# Mutating a nanobody against a SiaC family protein

The target is a SiaC family regulatory phosphoprotein domain-containing protein from Cytophagales.

Target sequence, possibly a single domain: MISAINYSINPAIVSLLADQFIEPTLNTPYVKYEKRSNYLVIKGTSTRDNMDHFYDRVMGEFKRNIKSKNTGVLHLNFKTFNTSTAKVLFDLFRYLRDAQYAGQRVAIQWDVYDSEPEMVDTARDFAELFDLKIKIK

Starting nanobody, numbered sequentially along the chain: EVQLVESGGGLVQPGGSLRLSCAASGYTELIAIMGWYRQAPGKGREFVAAITYRGRTEYADSVKGRFTISRDNSKNTVYLQMNSLRAEDTAVYYCAARTLASSTLPYWGQGTQVTVSS

In silico complex, binder last:
Amino acid sequence: MISAINYSINPAIVSLLADQFIEPTLNTPYVKYEKRSNYLVIKGTSTRDNMDHFYDRVMGEFKRNIKSKNTGVLHLNFKTFNTSTAKVLFDLFRYLRDAQYAGQRVAIQWDVYDSEPEMVDTARDFAELFDLKIKIK
Amino acid sequence: EVQLVESGGGLVQPGGSLRLSCAASGYTELIAIMGWYRQAPGKGREFVAAITYRGRTEYADSVKGRFTISRDNSKNTVYLQMNSLRAEDTAVYYCAARTLASSTLPYWGQGTQVTVSS
């Protein structure tokens, strides 16, 4: 397959930096991961099929560094996301709950687009389900 | 996807009781809230009761003290115990669920008829 030879097509590959950085597309978000501070930013639209593959590397590193650095900061600003992303977030928030119960510092901010006010309910649902404090702006 | 199937509707005399059930299937681990709405002929669909995964409940004022919502997470089933039924409770009762996915309109069941008549 000719597209398999074209290394530059995969957005996740294009954005590899000393920190992790992924450019957004129509159906995948901007991702910035600052390794030193263990600070993860996800912004935009997250609606591609199999989003677990998209997030696998950055989520694994974020989780491992919560354990090793005893802290993690998550900043979410979704325009919209699908069921595939919801499953990734479910796993992530379960991990964050367990980390907080183990005494690790977890800070979560969920910014909401003015055009998507119903995202407030979604953020509240996650906070309720996992007994986590989420700063919703 | 999530599928919702209601049961337990029927005809009951004023002052009587019914228990509605709603079984969820599919991606049920993503369900954050389940609840009940009702629609009487010629009226809009109105909220009745809701329960979160962790068991927090909310009721419409018109049913407080008479209706109790409960949830069995192991069976992915929500129940509505309706006591002291009145003629004004006559409606089609719809189960609803909201998931964690942000593109969520609620999922709806097909409805079950409750008729309160002497």

All structures here are computed, so every effect on binding is a prediction, not a measurement.

Candidate 1. The starting nanobody, our first incumbent, receives Leu30 to Ile in CDR1, with Ser102 to Asp and Thr104 to Ser in CDR3. Leu30 rests against target Ala86, Lys87 and Phe90, while Thr104 grazes target Glu118. Ser102 hydrogen-bonds to the target's Thr80 and Phe81 backbone and contacts Met119. The candidate underperforms badly in silico and is discarded. No reliable binding geometry emerges, though a plausible cost is burying a charge where serine's hydroxyl had partners.

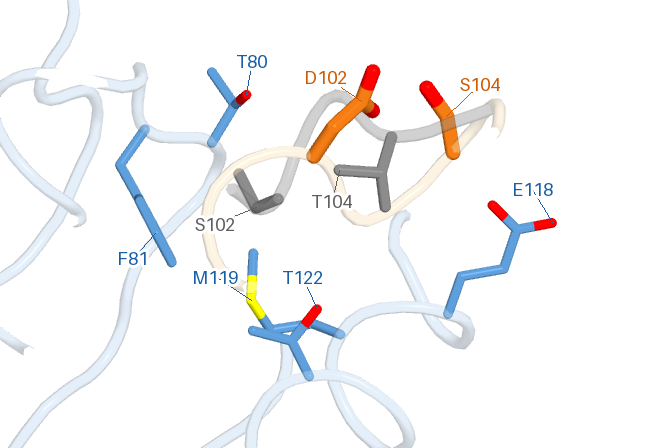
Ser102 to Asp and Thr104 to Ser near target Thr80, Phe81, Glu118 and Met119, with old side chains gray, new ones orange and target residues blue. Dashes in these pictures mark polar contacts in a single prediction; a bond that most other predictions lack is treated as absent in the text.

Candidate 2. Arg54 to Asn in CDR2 accompanies Ala101 to Tyr in CDR3. Arg54 lies against target Glu128 and Leu129, and Ala101 brushes target Phe81, Asn82, Thr83 and Ala86. Predicted affinity is lower, so the incumbent stays. The placement is uncertain, but asparagine may lack the reach and charge for this acidic patch, or tyrosine may crowd its neighbors.

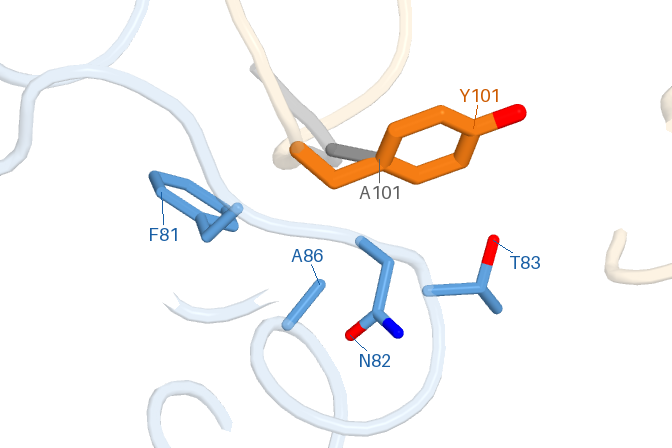
Ala101 to Tyr beside target Phe81, Asn82, Thr83 and Ala86.

Candidate 3. The mutations are Glu29 to Trp in CDR1, plus Ala101 to Ser and Pro106 to Gly in CDR3. Glu29 only skims target Phe90, Ala101 lies lightly against the target around Phe81, and Pro106 has no lasting contact. This candidate outperforms the incumbent in silico and replaces it. Trp29 spreads over target Ala86, Lys87 and Phe90, taking over surface from binder Tyr27 and Leu30, while binder Leu100 gains target Phe90 and Leu129. Ser101 remains a light contact and Gly106 makes none. A broad ring probably suits this largely nonpolar helix face better than a carboxylate, although the mutations share the credit.

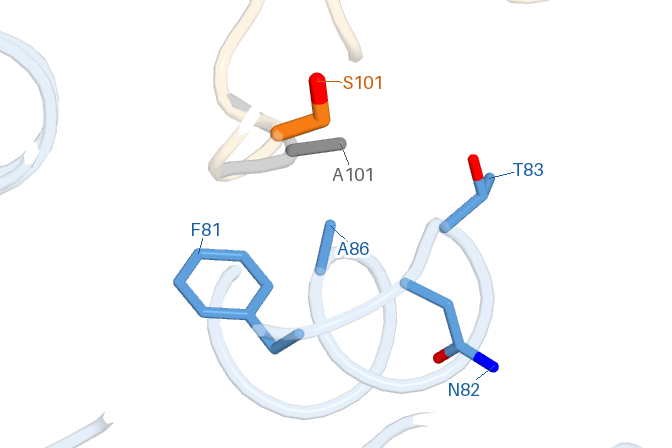
Ala101 to Ser beside target Phe81, Asn82, Thr83 and Ala86.

Candidate 4. Arg54 to Gln is paired with Leu100 to Met in CDR3. In the incumbent, Arg54 contacts target Glu128 and forms a salt bridge with Asp131, while Leu100 nestles among target Phe90, Asp125, Phe126 and Leu129. The candidate scores far below the incumbent and is dropped. Its position on the target is unresolved. Glutamine cannot form a salt bridge, and flexible methionine may fit the hydrophobic patch less snugly.

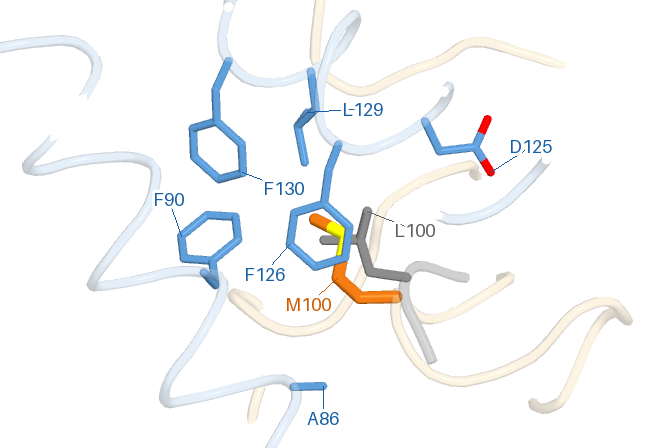
Leu100 to Met among target Phe90, Asp125, Phe126 and Leu129.

Candidate 5. Leu100 to Phe and Ser102 to Thr both enlarge CDR3 side chains. Leu100 occupies the patch around target Phe90 and Phe126, and Ser102 hydrogen-bonds to target Thr80 and the Phe81 backbone. The result is greatly inferior by the score, leaving the incumbent in place. No dependable complex is predicted. Since threonine retains a hydroxyl, the rigid phenyl ring is the likelier misfit, though the effects cannot be separated.

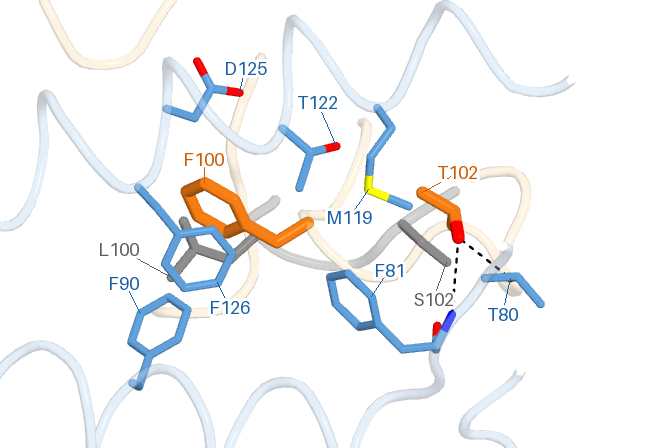
Leu100 to Phe and Ser102 to Thr near target Thr80, Phe81, Phe90 and Phe126.

Candidate 6. Trp29 to Arg, Leu100 to Met and Ser102 to Phe are made together. Trp29 covers target Ala86, Lys87 and Phe90, Leu100 adjoins target Phe126 and Leu129, and Ser102 bonds to the target's Thr80–Phe81 loop. The candidate underperforms in silico and is not kept. Its contacts cannot be assigned reliably. Arginine would bring positive charge near target Lys87, and phenylalanine lacks serine's hydroxyl, so either could be costly.

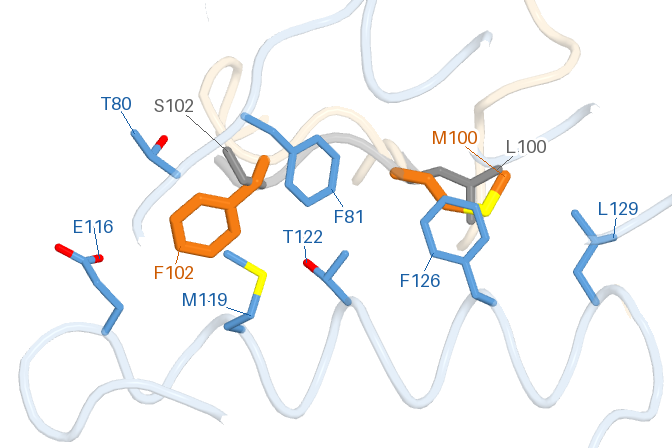
Leu100 to Met and Ser102 to Phe near target Thr80, Phe81, Met119 and Phe126.

Candidate 7. Ile33 to Ala in CDR1 joins Arg56 to Lys in CDR2. Both old residues are marginal contacts, Ile33 with target Asp125 and Arg56 with target Glu128. Predicted affinity is higher, and this becomes the incumbent. Ala33 has no steady partner and Lys56 still only grazes Glu128. Elsewhere, binder Arg54 and Ser101 gain hydrogen bonds to the target backbone at Glu128 and Phe81, respectively. The mutated residues' own contacts do not explain the gain, but trimming them may let the loops settle.

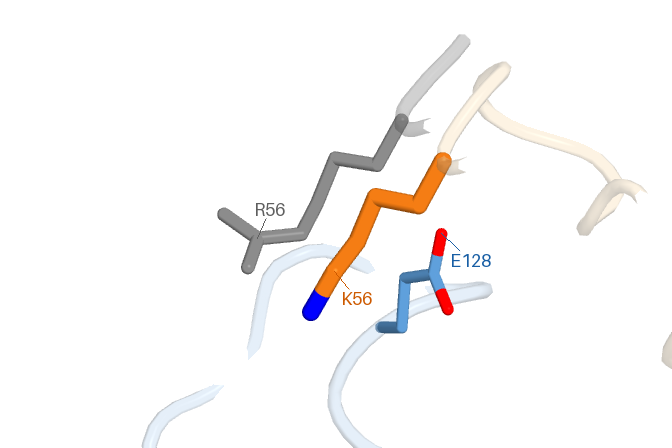
Arg56 to Lys beside target Glu128.

Candidate 8. Trp29 to Leu comes with Leu105 to Pro in CDR3. Trp29 now spans target Thr83, Ala86, Lys87 and Phe90, whereas Leu105 just reaches target Glu118. The candidate scores well below the incumbent, which stands. No convincing arrangement is found. Leucine offers less surface than tryptophan, and proline may distort CDR3 by restricting its backbone.

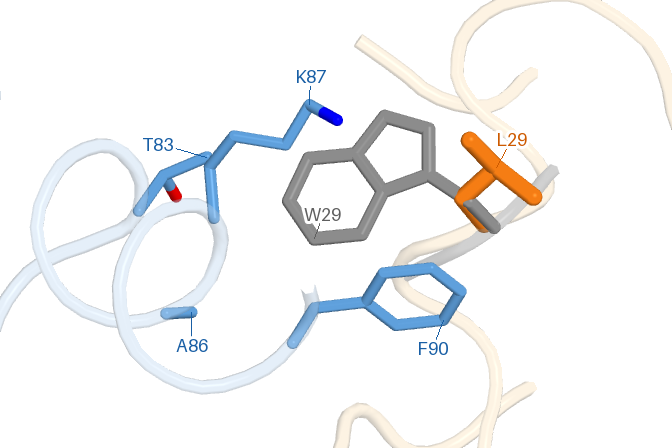
Trp29 to Leu, with the designs superimposed, near target Thr83, Ala86, Lys87 and Phe90.

Candidate 9. The mutations are Arg54 to His and Ser101 to Tyr. Arg54 hydrogen-bonds to the target's Glu128 backbone and contacts Leu129 and Asp131. Ser101 hydrogen-bonds to the target backbone at Phe81 and Thr83. Predicted affinity is much lower, and neither mutation is retained. The binding mode is unclear, but histidine is short and mostly neutral, and tyrosine is probably too bulky so close to the target backbone.

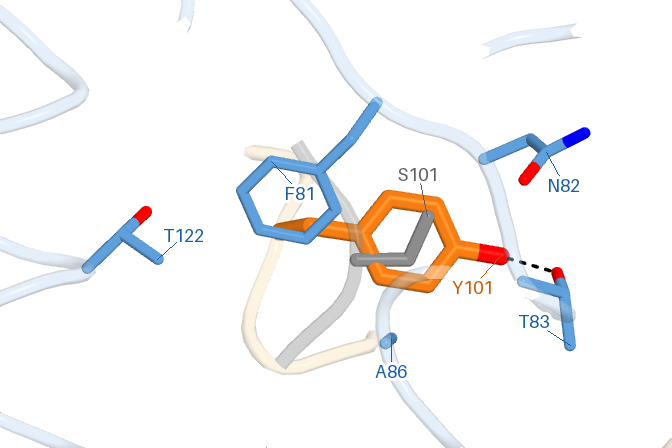
Ser101 to Tyr near target Phe81, Asn82, Thr83 and Ala86.

Candidate 10. Leu30 to Trp is combined with Ser103 to Val in CDR3. Leu30 leans on target Thr83, and Ser103 hydrogen-bonds to the target's Phe81 backbone, partly through its own main chain. By the score, the candidate is far inferior, so the incumbent remains. There is no trustworthy geometry to inspect. Another tryptophan might crowd CDR1, while branched, nonpolar valine might disturb the backbone pairing.

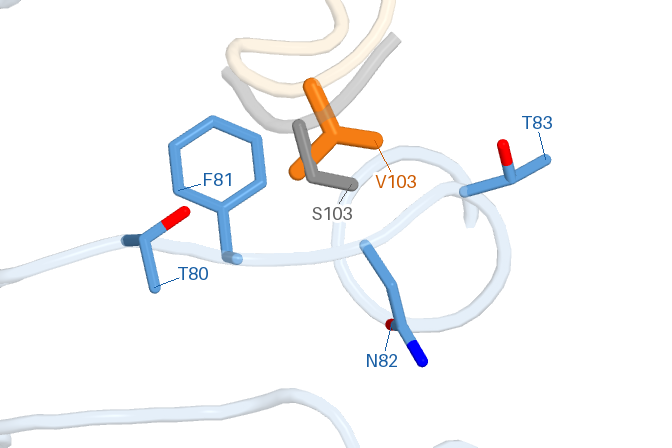
Ser103 to Val beside target Thr80, Phe81, Asn82 and Thr83.

Candidate 11. Trp29 to Glu restores the starting residue, alongside Leu30 to Asn. Trp29 covers the target helix from Thr83 to Phe90, and Leu30 touches target Thr83. This candidate underperforms by a wide margin in silico and is set aside. It finds no well-defined placement. Making both residues polar presumably strips CDR1 of much of its hydrophobic grip.

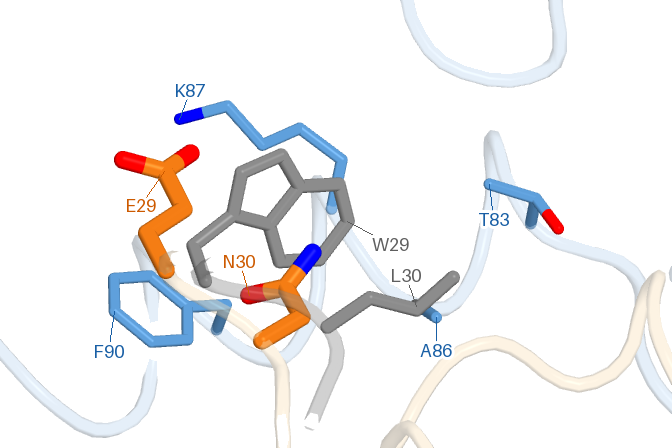
Trp29 to Glu and Leu30 to Asn, with the designs superimposed, near target Thr83, Ala86, Lys87 and Phe90.

Candidate 12. Ala32 to Pro in CDR1 is paired with Ser103 to Asp. Ala32 sits against target Asp125, and Ser103 bonds to the target's Phe81 backbone. The candidate scores above the incumbent and succeeds it. Pro32 keeps the Asp125 contact. Asp103 retains the main-chain hydrogen bond, gives up serine's other bond, and fits against target Phe81 and Asn82. Binder Leu30 shifts from target Thr83 to Leu129, Arg98 gains target Asp121, Ser101 gains target Asn82, and Leu100 loses target Asp125 and Leu129. Proline may stiffen CDR1 while aspartate adds contact with the polar loop, but neither is tested alone.

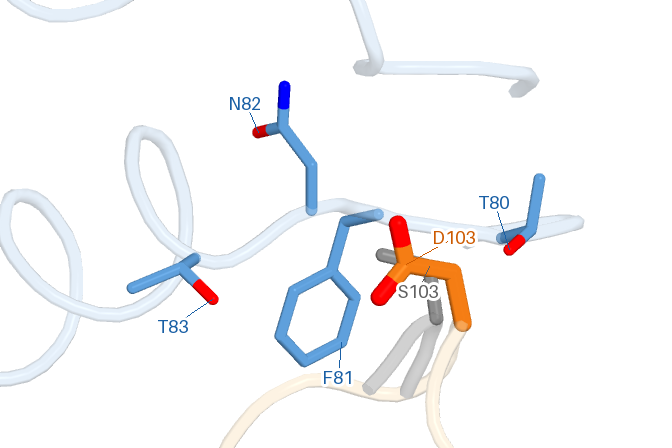
Ser103 to Asp beside target Thr80, Phe81, Asn82 and Thr83.

Candidate 13. Tyr53 to Phe in CDR2 accompanies Ser102 to Thr. Tyr53 rests on target Leu129, and Ser102 bonds to target Thr80 and Phe81 while touching Met119. Predicted affinity is lower, so the incumbent holds. Phe53 keeps Leu129, and Thr102 preserves serine's interactions while adding a backbone hydrogen bond to Thr80 and contact with target Thr122. These contacts do not account for the decline, a reminder that more contacts need not mean a better design.

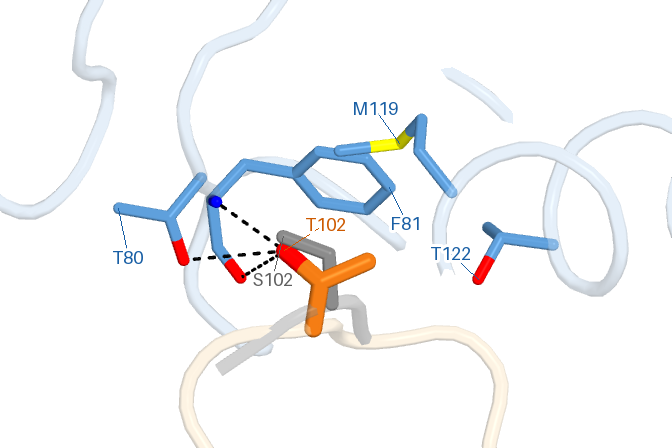
Ser102 to Thr among target Thr80, Phe81, Met119 and Thr122.

Candidate 14. The mutations are Trp29 to Ile, Pro32 to Arg and Tyr53 to Val. The old residues touch, respectively, the target's Thr83–Phe90 helix face, Asp125 and Leu129. The candidate is markedly inferior by the score and is discarded. The nanobody docks differently, with Ile29 on target Phe90, Asp125 and Phe126, and Val53 on target Asp121. Arg32 forms a salt bridge with Asp125 and hydrogen-bonds to target Thr122 and the Glu118 backbone. These new bonds apparently cannot compensate for losing the aromatic rings and the earlier orientation.

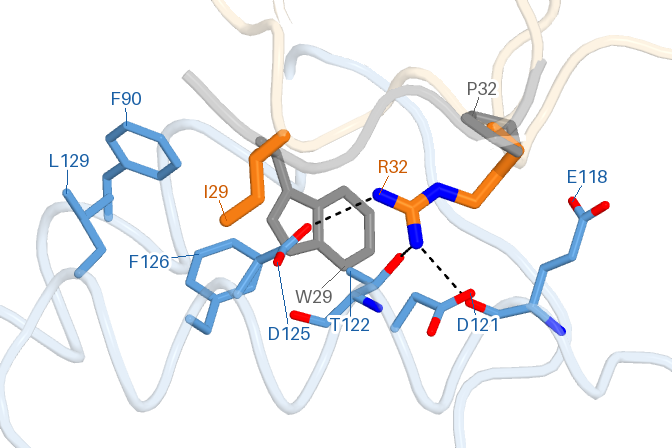
Trp29 to Ile and Pro32 to Arg, with the designs superimposed, near target Phe90, Glu118, Thr122, Asp125 and Phe126.

Candidate 15. Arg54 to Lys is combined with Asp103 to Asn. Arg54 hydrogen-bonds to the target's Glu128 backbone and contacts Leu129, while Asp103 lies along target Phe81 and Asn82. The candidate scores far below the incumbent and is not adopted. Lys54 touches Glu128 and Leu129 and forms a salt bridge with target Asp131, but loses the backbone bond. Asn103 keeps its main-chain bond to Phe81 but loses the close packing. Charge alone may not replace arginine's hydrogen-bonding geometry, although Asn103 could be equally responsible.

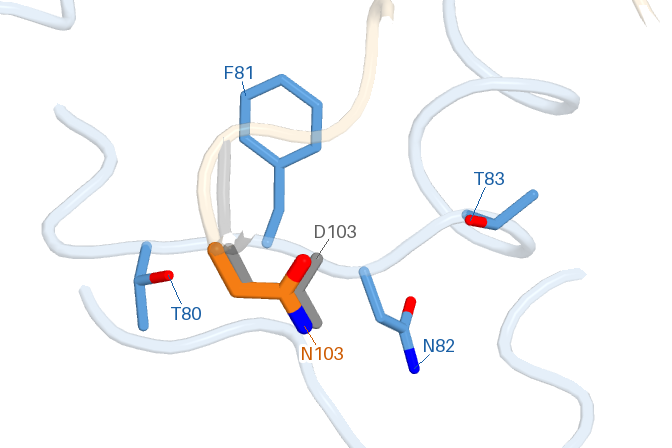
Asp103 to Asn beside target Thr80, Phe81, Asn82 and Thr83.

Candidate 16. Lys56 to Ser comes with Thr99 to Ile and Ser101 to Arg in CDR3. Lys56 now lies against target Glu128, Thr99 brushes target Asp125, and Ser101 contacts target Asn82. Predicted affinity falls steeply, and the incumbent is unchanged. The complex is too uncertain to read. Serine removes a positive charge near Glu128, and arginine may overfill position 101.

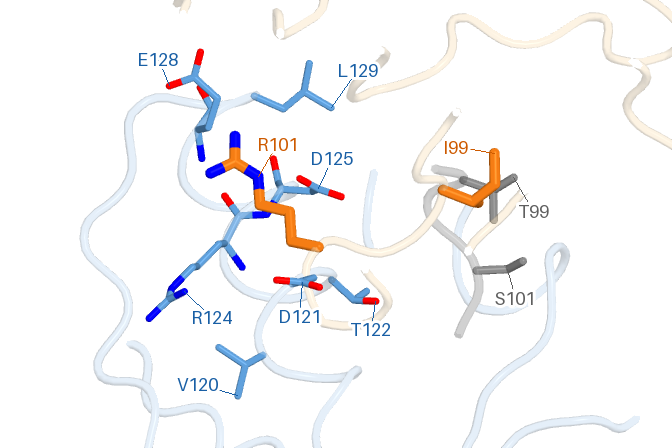
Ser101 to Arg and Thr99 to Ile, with the designs superimposed, near target Asp121, Thr122, Asp125 and Glu128.

Candidate 17. Leu100 to Val and Ser102 to Ile introduce branching next to the CDR3 backbone. Leu100 contacts target Phe126, and Ser102 bonds to target Thr80 and Phe81. The candidate heavily underperforms in silico and is dropped. Val100 touches target Phe90 and Phe126, but Ile102 merely rests on Phe81, without serine's hydrogen bonds. Binder Asp103 also loses its bond to Phe81, and Ser101 leaves target Asn82. Binder Arg54 trades target Leu129 for a salt bridge with Glu128, and Pro32 gains Leu129. Loss of the hydrogen-bond network along the target loop is the likeliest cause.

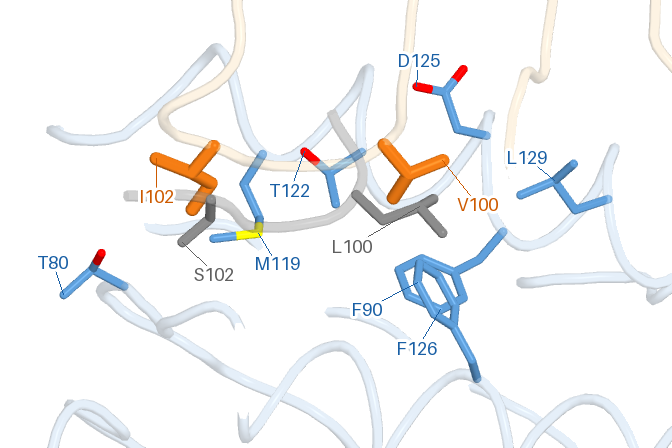
Leu100 to Val and Ser102 to Ile near target Thr80, Phe90, Met119 and Phe126.

Candidate 18. Arg54 to Lys is paired with Ser101 to Asp. Arg54 engages target Leu129 and the Glu128 backbone, and Ser101 sits against target Asn82. Predicted affinity is far lower, so the incumbent stays. No credible placement results. Lysine may again miss arginine's backbone bond, while Asp101 would add a negative charge near target backbone carbonyls and binder Asp103.

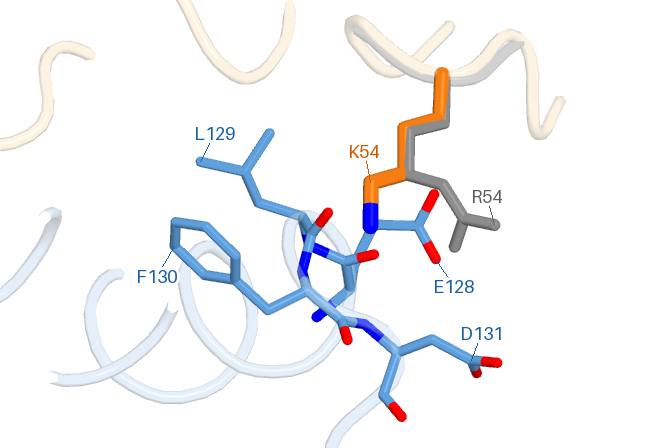
Arg54 to Lys, with the designs superimposed, near target Glu128, Leu129, Phe130 and Asp131.

The best design overall is candidate 12, which scores far above the start, with a moderately confident predicted interface. It carries Glu29 to Trp, Ala32 to Pro, Ile33 to Ala, Arg56 to Lys, Ala101 to Ser, Ser103 to Asp and Pro106 to Gly.

Final sequence: EVQLVESGGGLVQPGGSLRLSCAASGYTWLIPAMGWYRQAPGKGREFVAAITYRGKTEYADSVKGRFTISRDNSKNTVYLQMNSLRAEDTAVYYCAARTLSSDTLGYWGQGTQVTVSS

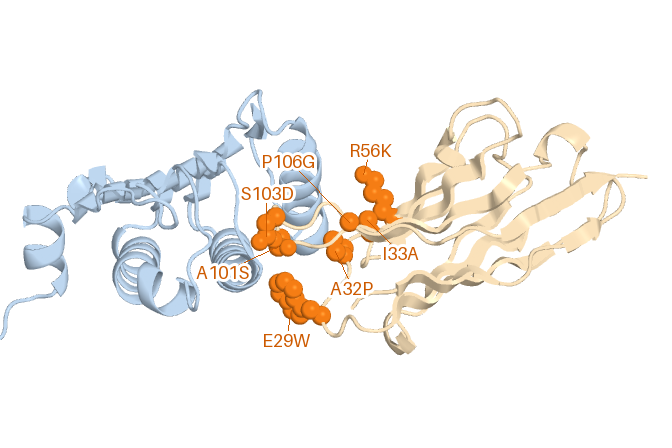
The final complex, with the target pale blue, the nanobody pale orange and side chains that differ from the start as orange spheres.

Because mutations always come in groups, the preferences at single positions are inferences. Along the target's Thr80–Asn82 loop, the predictions favor compact polar binder residues: Ser101, Ser102 with its hydroxyl, and Asp103, with the latter two pairing main chains with target Phe81. On the nonpolar helix surfaces, they favor broad Trp29 over target Ala86, Lys87 and Phe90, Leu100 against target Phe126, and Leu30 and Tyr53 against target Leu129.

At the acidic edge, the modeled interface pairs binder Arg98 with target Asp125, with Pro32 alongside, and surrounds target Glu128 with binder Thr52, Lys56 and Arg54, which bonds to its backbone. The predictions argue against bulk or charge at binder positions 101 and 102, giving up the ring at 29, reshaping Leu100, and replacing Arg54, even with lysine.